Designing a nanobody against a bacterial acyl carrier protein

This site on an acyl carrier protein from a Deltaproteobacteria bacterium mixes lysine, arginine and glutamate with exposed hydrophobic side chains on a largely helical surface. A binder has to cover the greasy parts while leaving each charge a partner or access to water. All structures and outcomes here are model predictions, untested by experiment.

Target sequence: MELEQATPTRQAVRKRLAILMHEIAGVPLEQITETASVDNEIQMESVAFTELQVAIEEEYQIEIDPILILELNGFGAIADYVHGRIINGNGGHEQQPG

Starting nanobody: QVQLQESGGGLVQPGGSLRLSCAASGRTSSFSDMGWFRQAPGKGREFVASILVASSLTDYTDSVKGRFTISRDNAKNTMYLQMNNLKPEDTATYYCARDESKFNGISLGTVDHWGQGTQVTVSS

Modelled complex:
């Protein structure tokens, strides 16, 4: 039997995402609010964006779509997307053909 | 040395309101989570609400959403829990908690400081 870590809460994901954005791109934590956006408060170059994607995928053992993150734009929506991927398990997209 | 001091508990009728306070002494980093946990008789300690110190992002357990509001006054280094529309199920000892972990959200395993607790009793 494999020991499972507790599923991270919504707030745990929010905390980690904010810290990763801060550490990878230097974004001040105070600017990472619910409505902060990647266009304004969370400006990241493409290299930093890739580093963020890798960090999230490794930490939570999930796959995420970086283009969708840009389309979601707001921190709250991005965090909820990541949390949703974690809750629904690591199995790729829910919309897989089949 | 960090110490957490709760206040504001008491006896209240169903539908009533209370505001809990947690005064923190000592330094609290911008990475800190602060939060409230509660423990009802015969049950384990459970998460109620949390707030990130720097970004003021909040979260709540489902049973209190829309009724409880966590907030923080940075100038006073004090956290609050406004509890409205209280129900008998909210009867518990409420604990202020702090977590300095960068890798996890606040949980029983990550709390590095607890307050002594304040009793909230909801009874007609």
């Amino acid at each position: 039997m494999e020991l499972e870590q507790a599923t991270p809460t919504r707030q745990a994901v929010r905390k980690r995402l904010a810290i990763l954005m801060h550490e990878i791109a230097g974004v001040p934590l105070e600017q990472i609010t619910e409505t902060a956006s990647v266009d304004n408060e969370i400006q990241m170059e493409s290299v930093a964006f890739t580093e963020l994607q890798v960090a999230i995928e490794e930490e939570y053992q999930i796959e995420i779509d970086p283009i969708l993150i840009l389309e979601l734009n707001g921190f709250g929506a991005i965090a909820d997307y990541v949390h949703g991927r974690i809750i629904n398990g690591n199995g790729g997209h829910e919309q897989q053909p089949g | 040395q960090v110490q957490l001091q709760e206040s504001g508990g008491g006896l209240v009728q169903p539908g009533g309101s209370l505001r809990l306070s947690c005064a923190a002494s000592g330094r609290t980093s911008s990475f800190s989570d602060m939060g409230w946990f509660r423990q009802a008789p015969g049950k384990g300690r459970e998460f109620v609400a949390s707030i990130l110190v720097a970004s003021s992002l909040t979260d709540y357990t489902d049973s209190v959403k829309g009724r409880f509001t966590i907030s923080r006054d940075n100038a006073k280094n004090t956290m609050y829990l406004q509890m409205n529309n209280l129900k008998p199920e909210d009867t518990a000892t409420y604990y202020c908690a702090r977590d300095e972990s960068k890798f996890n959200g606040i949980s029983l395993g990550t709390v590095d400081h607890w307050g002594q607790g304040t009793q909230v009793t909801v009874s007609s």

Residues are numbered sequentially along each chain, without an antibody numbering scheme. Every substitution is in the binder, and each step is compared with the template, the best design so far.

Step 1 puts Leu57→Gln and Gly105→Val in the binder, which is predicted to make it poorer than the template. In CDR2, Leu57 rests against the target's Thr33, Glu34 and Phe75 and makes a backbone hydrogen bond to its Gln11. Gly105 in CDR3 only grazes the target's Ala12 and Lys15. The variant has no reliable placement, so lost hydrophobic contact and crowding by valine are only possible explanations.

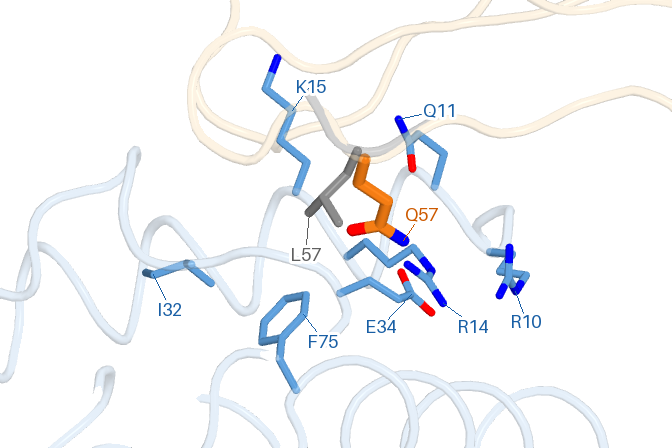
Leu57→Gln overlaid on the template's pose near the target's Gln11, Glu34 and Phe75, with the old side chain gray, the new one orange and target residues blue. Each close-up shows one of several predicted models, with close polar atoms joined by dashes; the discussion ignores those that don't recur across predictions.

In step 2, the Asp99→Trp, Lys102→Met variant is predicted to bind worse and is dropped. These CDR3 positions form salt bridges in the template, Asp99 with the target's Lys15 and Lys102 with its Glu23. Neither neutral replacement can do that, and tryptophan adds considerable bulk, but the model finds no convincing pose to show which matters.

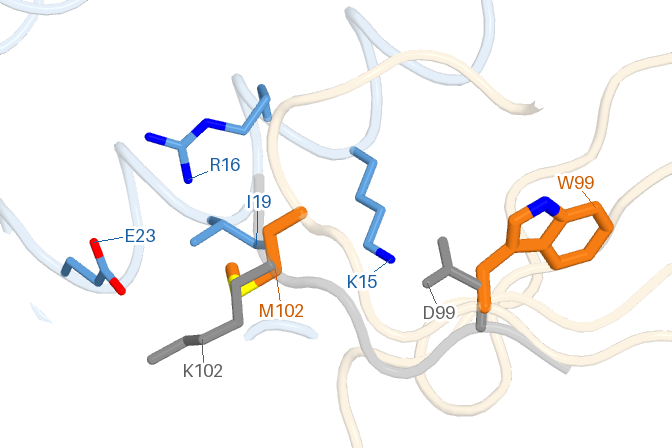
Asp99→Trp and Lys102→Met overlaid on the template's pose, with the target's Lys15, Arg16 and Glu23.

The step 3 variant, Leu52→Met with Leu57→Trp, is computed to bind less strongly. Leu52 in CDR2 lies against the target's Lys15, whose long hydrocarbon stem offers nonpolar contact. Both replacements remain hydrophobic, yet the placement becomes uncertain. Shape may be the issue, particularly with tryptophan in the space leucine occupies beside the target's Phe75.

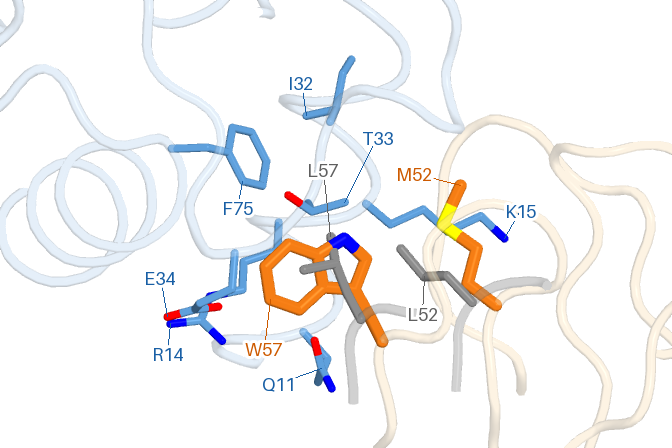
Leu52→Met and Leu57→Trp with the target's Lys15, Thr33 and Phe75.

If the binder undergoes Ser101→Asp and Lys102→Glu, as in step 4, the complex is expected to form about as readily, so the template stays. Asp101 keeps serine's backbone hydrogen bond to the target's Lys15. Glu102 gains a salt bridge with the target's Arg16 but sits near the like charge of its Glu23, and the binder's Asp59 loses its bridge to the target's Arg10. With opposite charges nearby, position 102 seems able to find a partner with either sign.

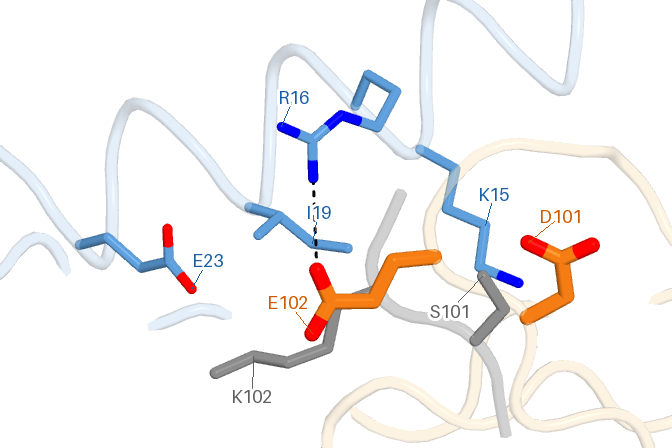
Ser101→Asp and Lys102→Glu with the target's Lys15, Arg16 and Glu23.

Step 5 brings Ser55→Gly, Thr58→Asp and Asn104→Pro, giving a binder predicted to be poorer than the template. Ser55 and Thr58 in CDR2 have only glancing contacts, whereas Asn104 in CDR3 makes a backbone hydrogen bond to the target's Lys15. Proline restricts the backbone and could disturb that geometry, though no dependable pose emerges to confirm it.

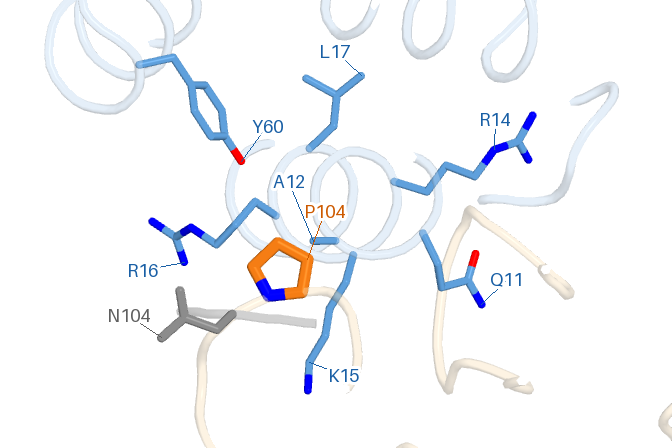
Asn104→Pro overlaid on the template's pose, with the target's Ala12, Lys15 and Arg16.

The Leu52→Phe, Ser55→Gly, Phe103→Asp variant of step 6 brings no predicted gain or loss and is not kept. Phe52 reaches beyond the target's Lys15 to its Ile19 and Leu29. However, Gly55 has no lasting contact, and Asp103 only brushes the target's Arg16, where Phe103 had packed. The binder's Asp59 and Asp99 lose their salt bridges, and Lys102 its backbone hydrogen bond. These losses may offset the broader hydrophobic contact.

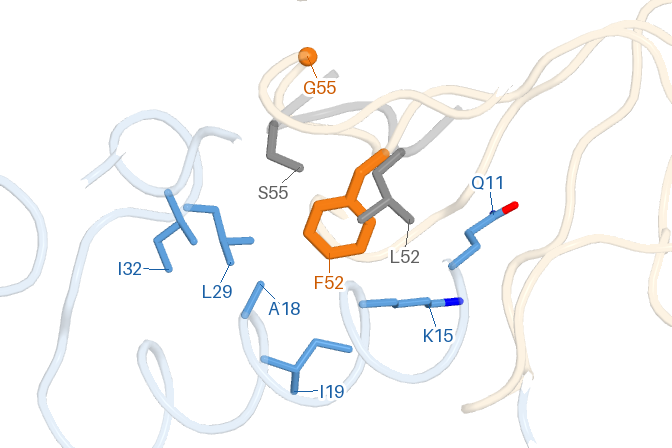
Leu52→Phe and Ser55→Gly with the target's Lys15, Ile19 and Leu29.

With Phe31→Asn, Ser55→Thr and Ser101→Tyr, the step 7 variant is predicted to bind less strongly. Phe31 in CDR1 covers the target's Ile19, His22 and Leu29, a patch that small, polar asparagine is poorly suited to bury. That is a plausible cause, but the binder cannot be placed with confidence, and either accompanying substitution could contribute.

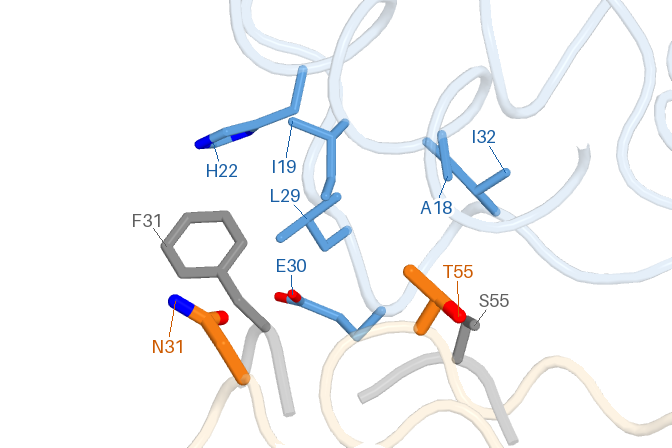
Phe31→Asn and Ser55→Thr with the target's Ile19, His22 and Leu29.

After Leu52→Phe, Phe103→Leu and Gly105→Pro in step 8, the complex is predicted to form about as readily, and the template stands. Here Phe52 packs only against the target's Lys15. Pro105 settles on the target's Gln11 and Ala12, while Leu103 hardly reaches its Arg16. The binder gains contacts through Ser55 and Leu57 but loses the Asp99 salt bridge and the Lys102 backbone hydrogen bond, apparently an even trade.

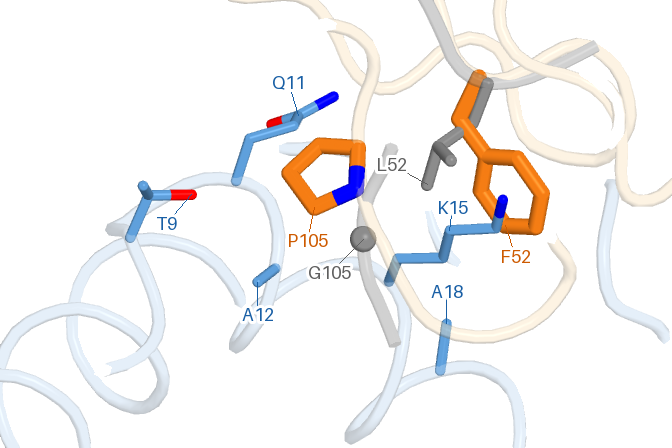
Leu52→Phe and Gly105→Pro with the target's Gln11, Ala12 and Lys15.

Step 9 introduces Ile51→Ala and Leu57→Tyr, and the result is modelled as a poorer binder with an uncertain pose. Ile51 scarcely meets the target's Gln11, so shortening it may act more on the support of CDR2. Glutamine, tryptophan and tyrosine at position 57 have now each accompanied a decline, suggesting that leucine fits well beside the target's Phe75, although none was tested alone.

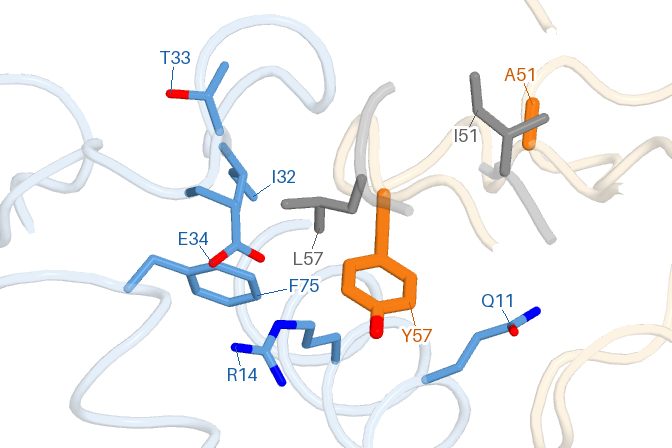
Ile51→Ala and Leu57→Tyr with the target's Gln11, Glu34 and Phe75.

In step 10, the Leu52→Ser, Ser55→Lys, Asn104→Gly variant is modelled as binding worse and is dropped. Serine gives up leucine's nonpolar surface against the target's Lys15, lysine puts a long charged chain at a lightly touching position, and glycine may loosen the backbone that bonds to that same Lys15. Without a trustworthy pose, these effects cannot be separated.

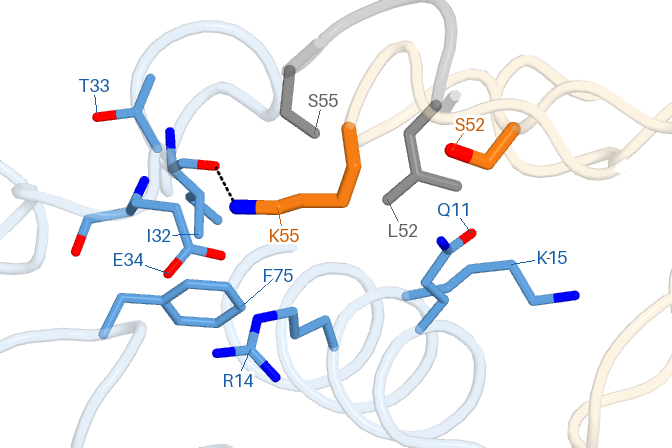
Leu52→Ser and Ser55→Lys with the target's Lys15, Ile32 and Thr33.

The step 11 variant, Leu52→Phe with Ala54→Gly, is predicted to bind far more strongly and becomes the template. Phe52 spans the target's Lys15, Ile19 and Leu29. Gly54 exchanges alanine's packing on that Leu29 for a backbone-to-backbone hydrogen bond with the target's Glu30. The binder's Ser55 now hydrogen-bonds to the backbone of the target's Leu29, and Leu57 adds contact with its Arg14. The gain comes despite losing the salt bridges of the binder's Asp59 and Asp99.

Phe52 gave no net gain in steps 6 and 8, so the ring cannot take sole credit. Removing alanine's methyl group may let CDR2 lie closer to the target's backbone, but Gly54 was not tested alone.

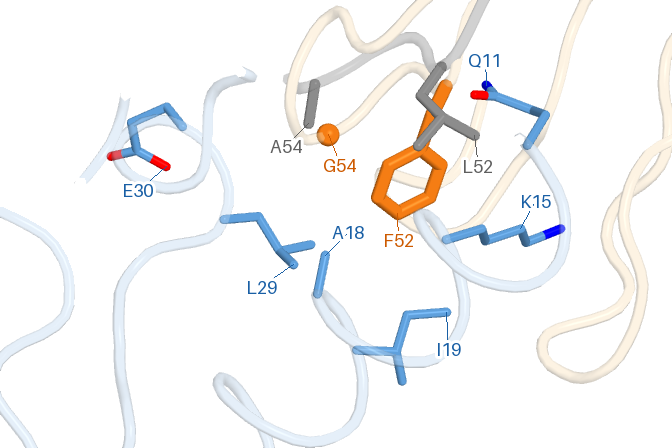
Leu52→Phe and Ala54→Gly with the target's Lys15, Ile19, Leu29 and Glu30.

If the new template undergoes Phe31→Asp, Ser101→Thr and Lys102→Pro, as in step 12, the complex is expected to form far less readily. Aspartate replaces the ring covering the target's Ile19, His22 and Leu29 with a charge. Proline removes Lys102's packing on that Ile19 and its salt bridge to the target's Glu23, and may distort CDR3. No clear pose survives to apportion the damage.

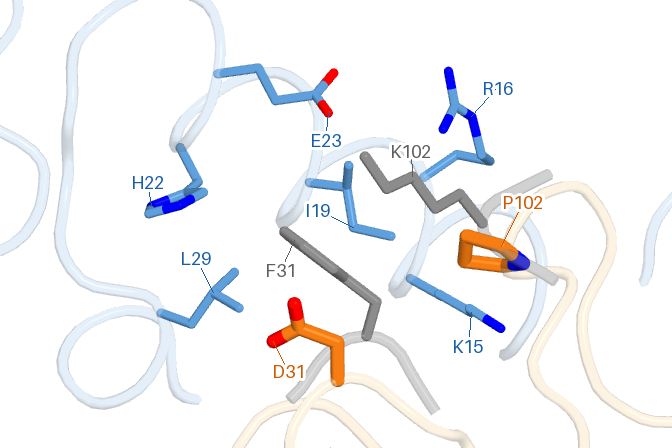
Phe31→Asp and Lys102→Pro overlaid on the template's pose, with the target's Ile19, His22, Glu23 and Leu29.

Step 13 combines Phe52→Pro, Ser55→Gln and Lys102→Arg, giving a binder predicted to be far poorer than the template. Arginine preserves the charge facing the target's Glu23, so suspicion falls more on CDR2. Proline removes the aromatic packing, and glutamine may be too long to reproduce serine's hydrogen bonds to the backbone of the target's Leu29 and Ile32. The variant's placement is too uncertain to check this.

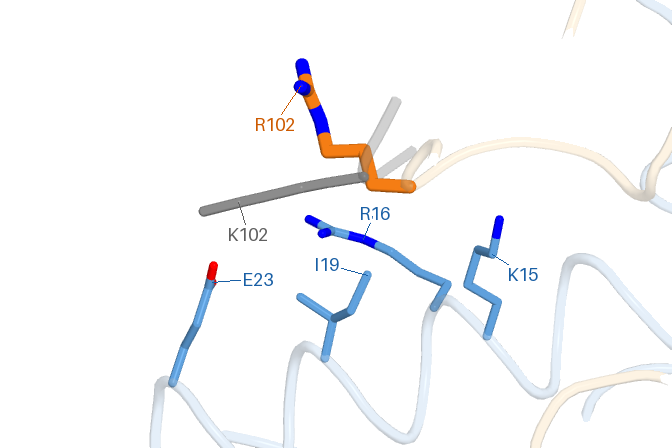
Lys102→Arg with the target's Arg16, Ile19 and Glu23.

The Asp33→His, Thr58→Leu variant of step 14 is predicted to bind far worse and is dropped. Asp33 in CDR1 packs against the target's Lys15 and pairs with its charge, while Thr58 only skims the target's Gln11. Histidine cannot supply a negative charge, which makes the lost salt bridge the likelier cause, though the model offers no firm pose.

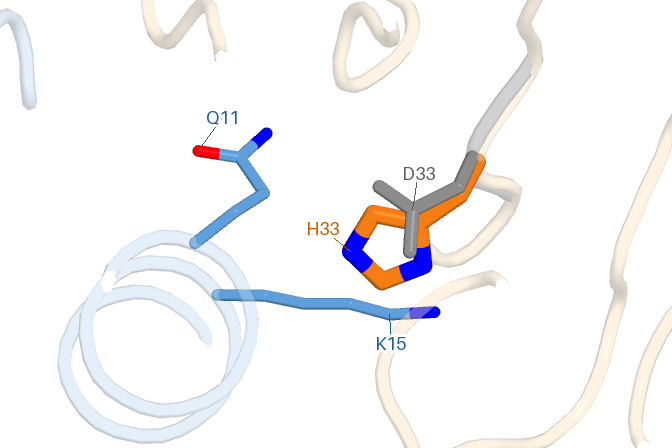
Asp33→His overlaid on the template's pose, with the target's Gln11 and Lys15.

With Asp33→Glu, Phe103→Asp and Asn104→Lys, the step 15 variant is computed to bind more strongly and becomes the template. The longer Glu33 keeps the packing and salt bridge with the target's Lys15 and adds a hydrogen bond to its Gln11. Lys104 retains the backbone hydrogen bond to that Lys15, and Asp103 gives up packing to merely graze the target's Arg16 and Glu59. The binder's Asp99 regains its salt bridge as Phe31 loses its backbone hydrogen bond, both involving the target's Lys15. Glutamate's reach may explain the gain, but it is not isolated.

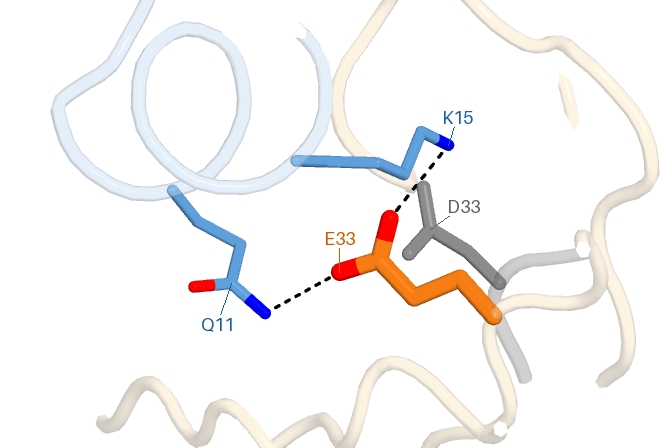
Asp33→Glu with the target's Gln11 and Lys15.

After Ser29→Asp, Ser30→Ile and Glu33→Asp in step 16, the complex is expected to form less readily, so the template stays. In CDR1, position 29 still makes no lasting contact, and Ile30 packs on the target's Leu29, which serine only brushed. Asp33 keeps the salt bridge but loses the hydrogen bond to the target's Gln11. The binder's Phe31 recovers its backbone bond while Asp99 loses its bridge. This reversal supports a preference for glutamate at 33, with the caveat that two other residues also change.

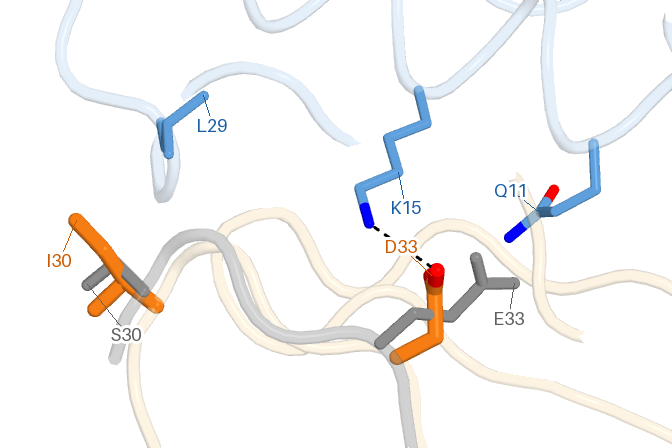
Ser30→Ile and Glu33→Asp with the target's Gln11, Lys15 and Leu29.

The best design overall is the step 15 variant, carrying Asp33→Glu, Leu52→Phe, Ala54→Gly, Phe103→Asp and Asn104→Lys. It is predicted to bind far better than the starting nanobody, with moderate confidence in the modelled interface.

Final sequence: QVQLQESGGGLVQPGGSLRLSCAASGRTSSFSEMGWFRQAPGKGREFVASIFVGSSLTDYTDSVKGRFTISRDNAKNTMYLQMNNLKPEDTATYYCARDESKDKGISLGTVDHWGQGTQVTVSS

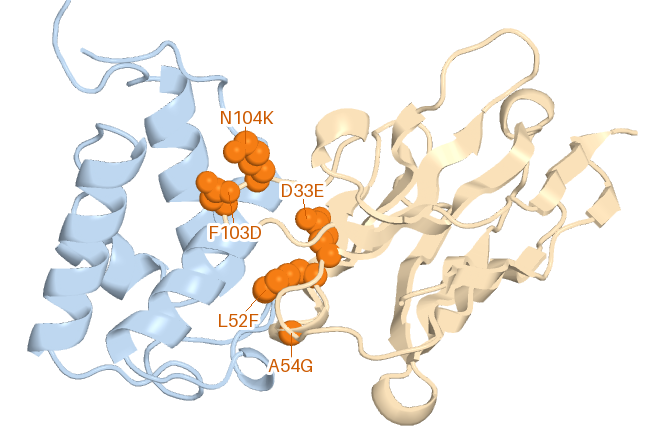
The whole final complex, with the target pale blue, the binder pale orange and side chains that differ from the start as orange spheres.

The predictions favor a binder built around the target's Lys15, with acidic side chains at binder positions 33 and 99 and backbone hydrogen bonds from 101 and 104. Glutamate appears best at 33, where it also reaches the target's Gln11. The neighboring patch of Ile19, His22 and Leu29 is best covered by the binder's Phe31 and Phe52. In CDR2, the favored arrangement has Gly54 and Ser55 bonding to the target's backbone and Leu57 packed near its Phe75. Binder position 102 seems to suit a charged residue, with lysine facing the target's Glu23 in the best design, while 103 does not appear to need a ring.

The predictions argue against small polar residues at binder positions 31 and 52, removing the acid at 33, aromatic or polar replacements for Leu57, long side chains at 55, and proline at 52, 102 or 104. Each of these was tested alongside other substitutions, so they are provisional cautions.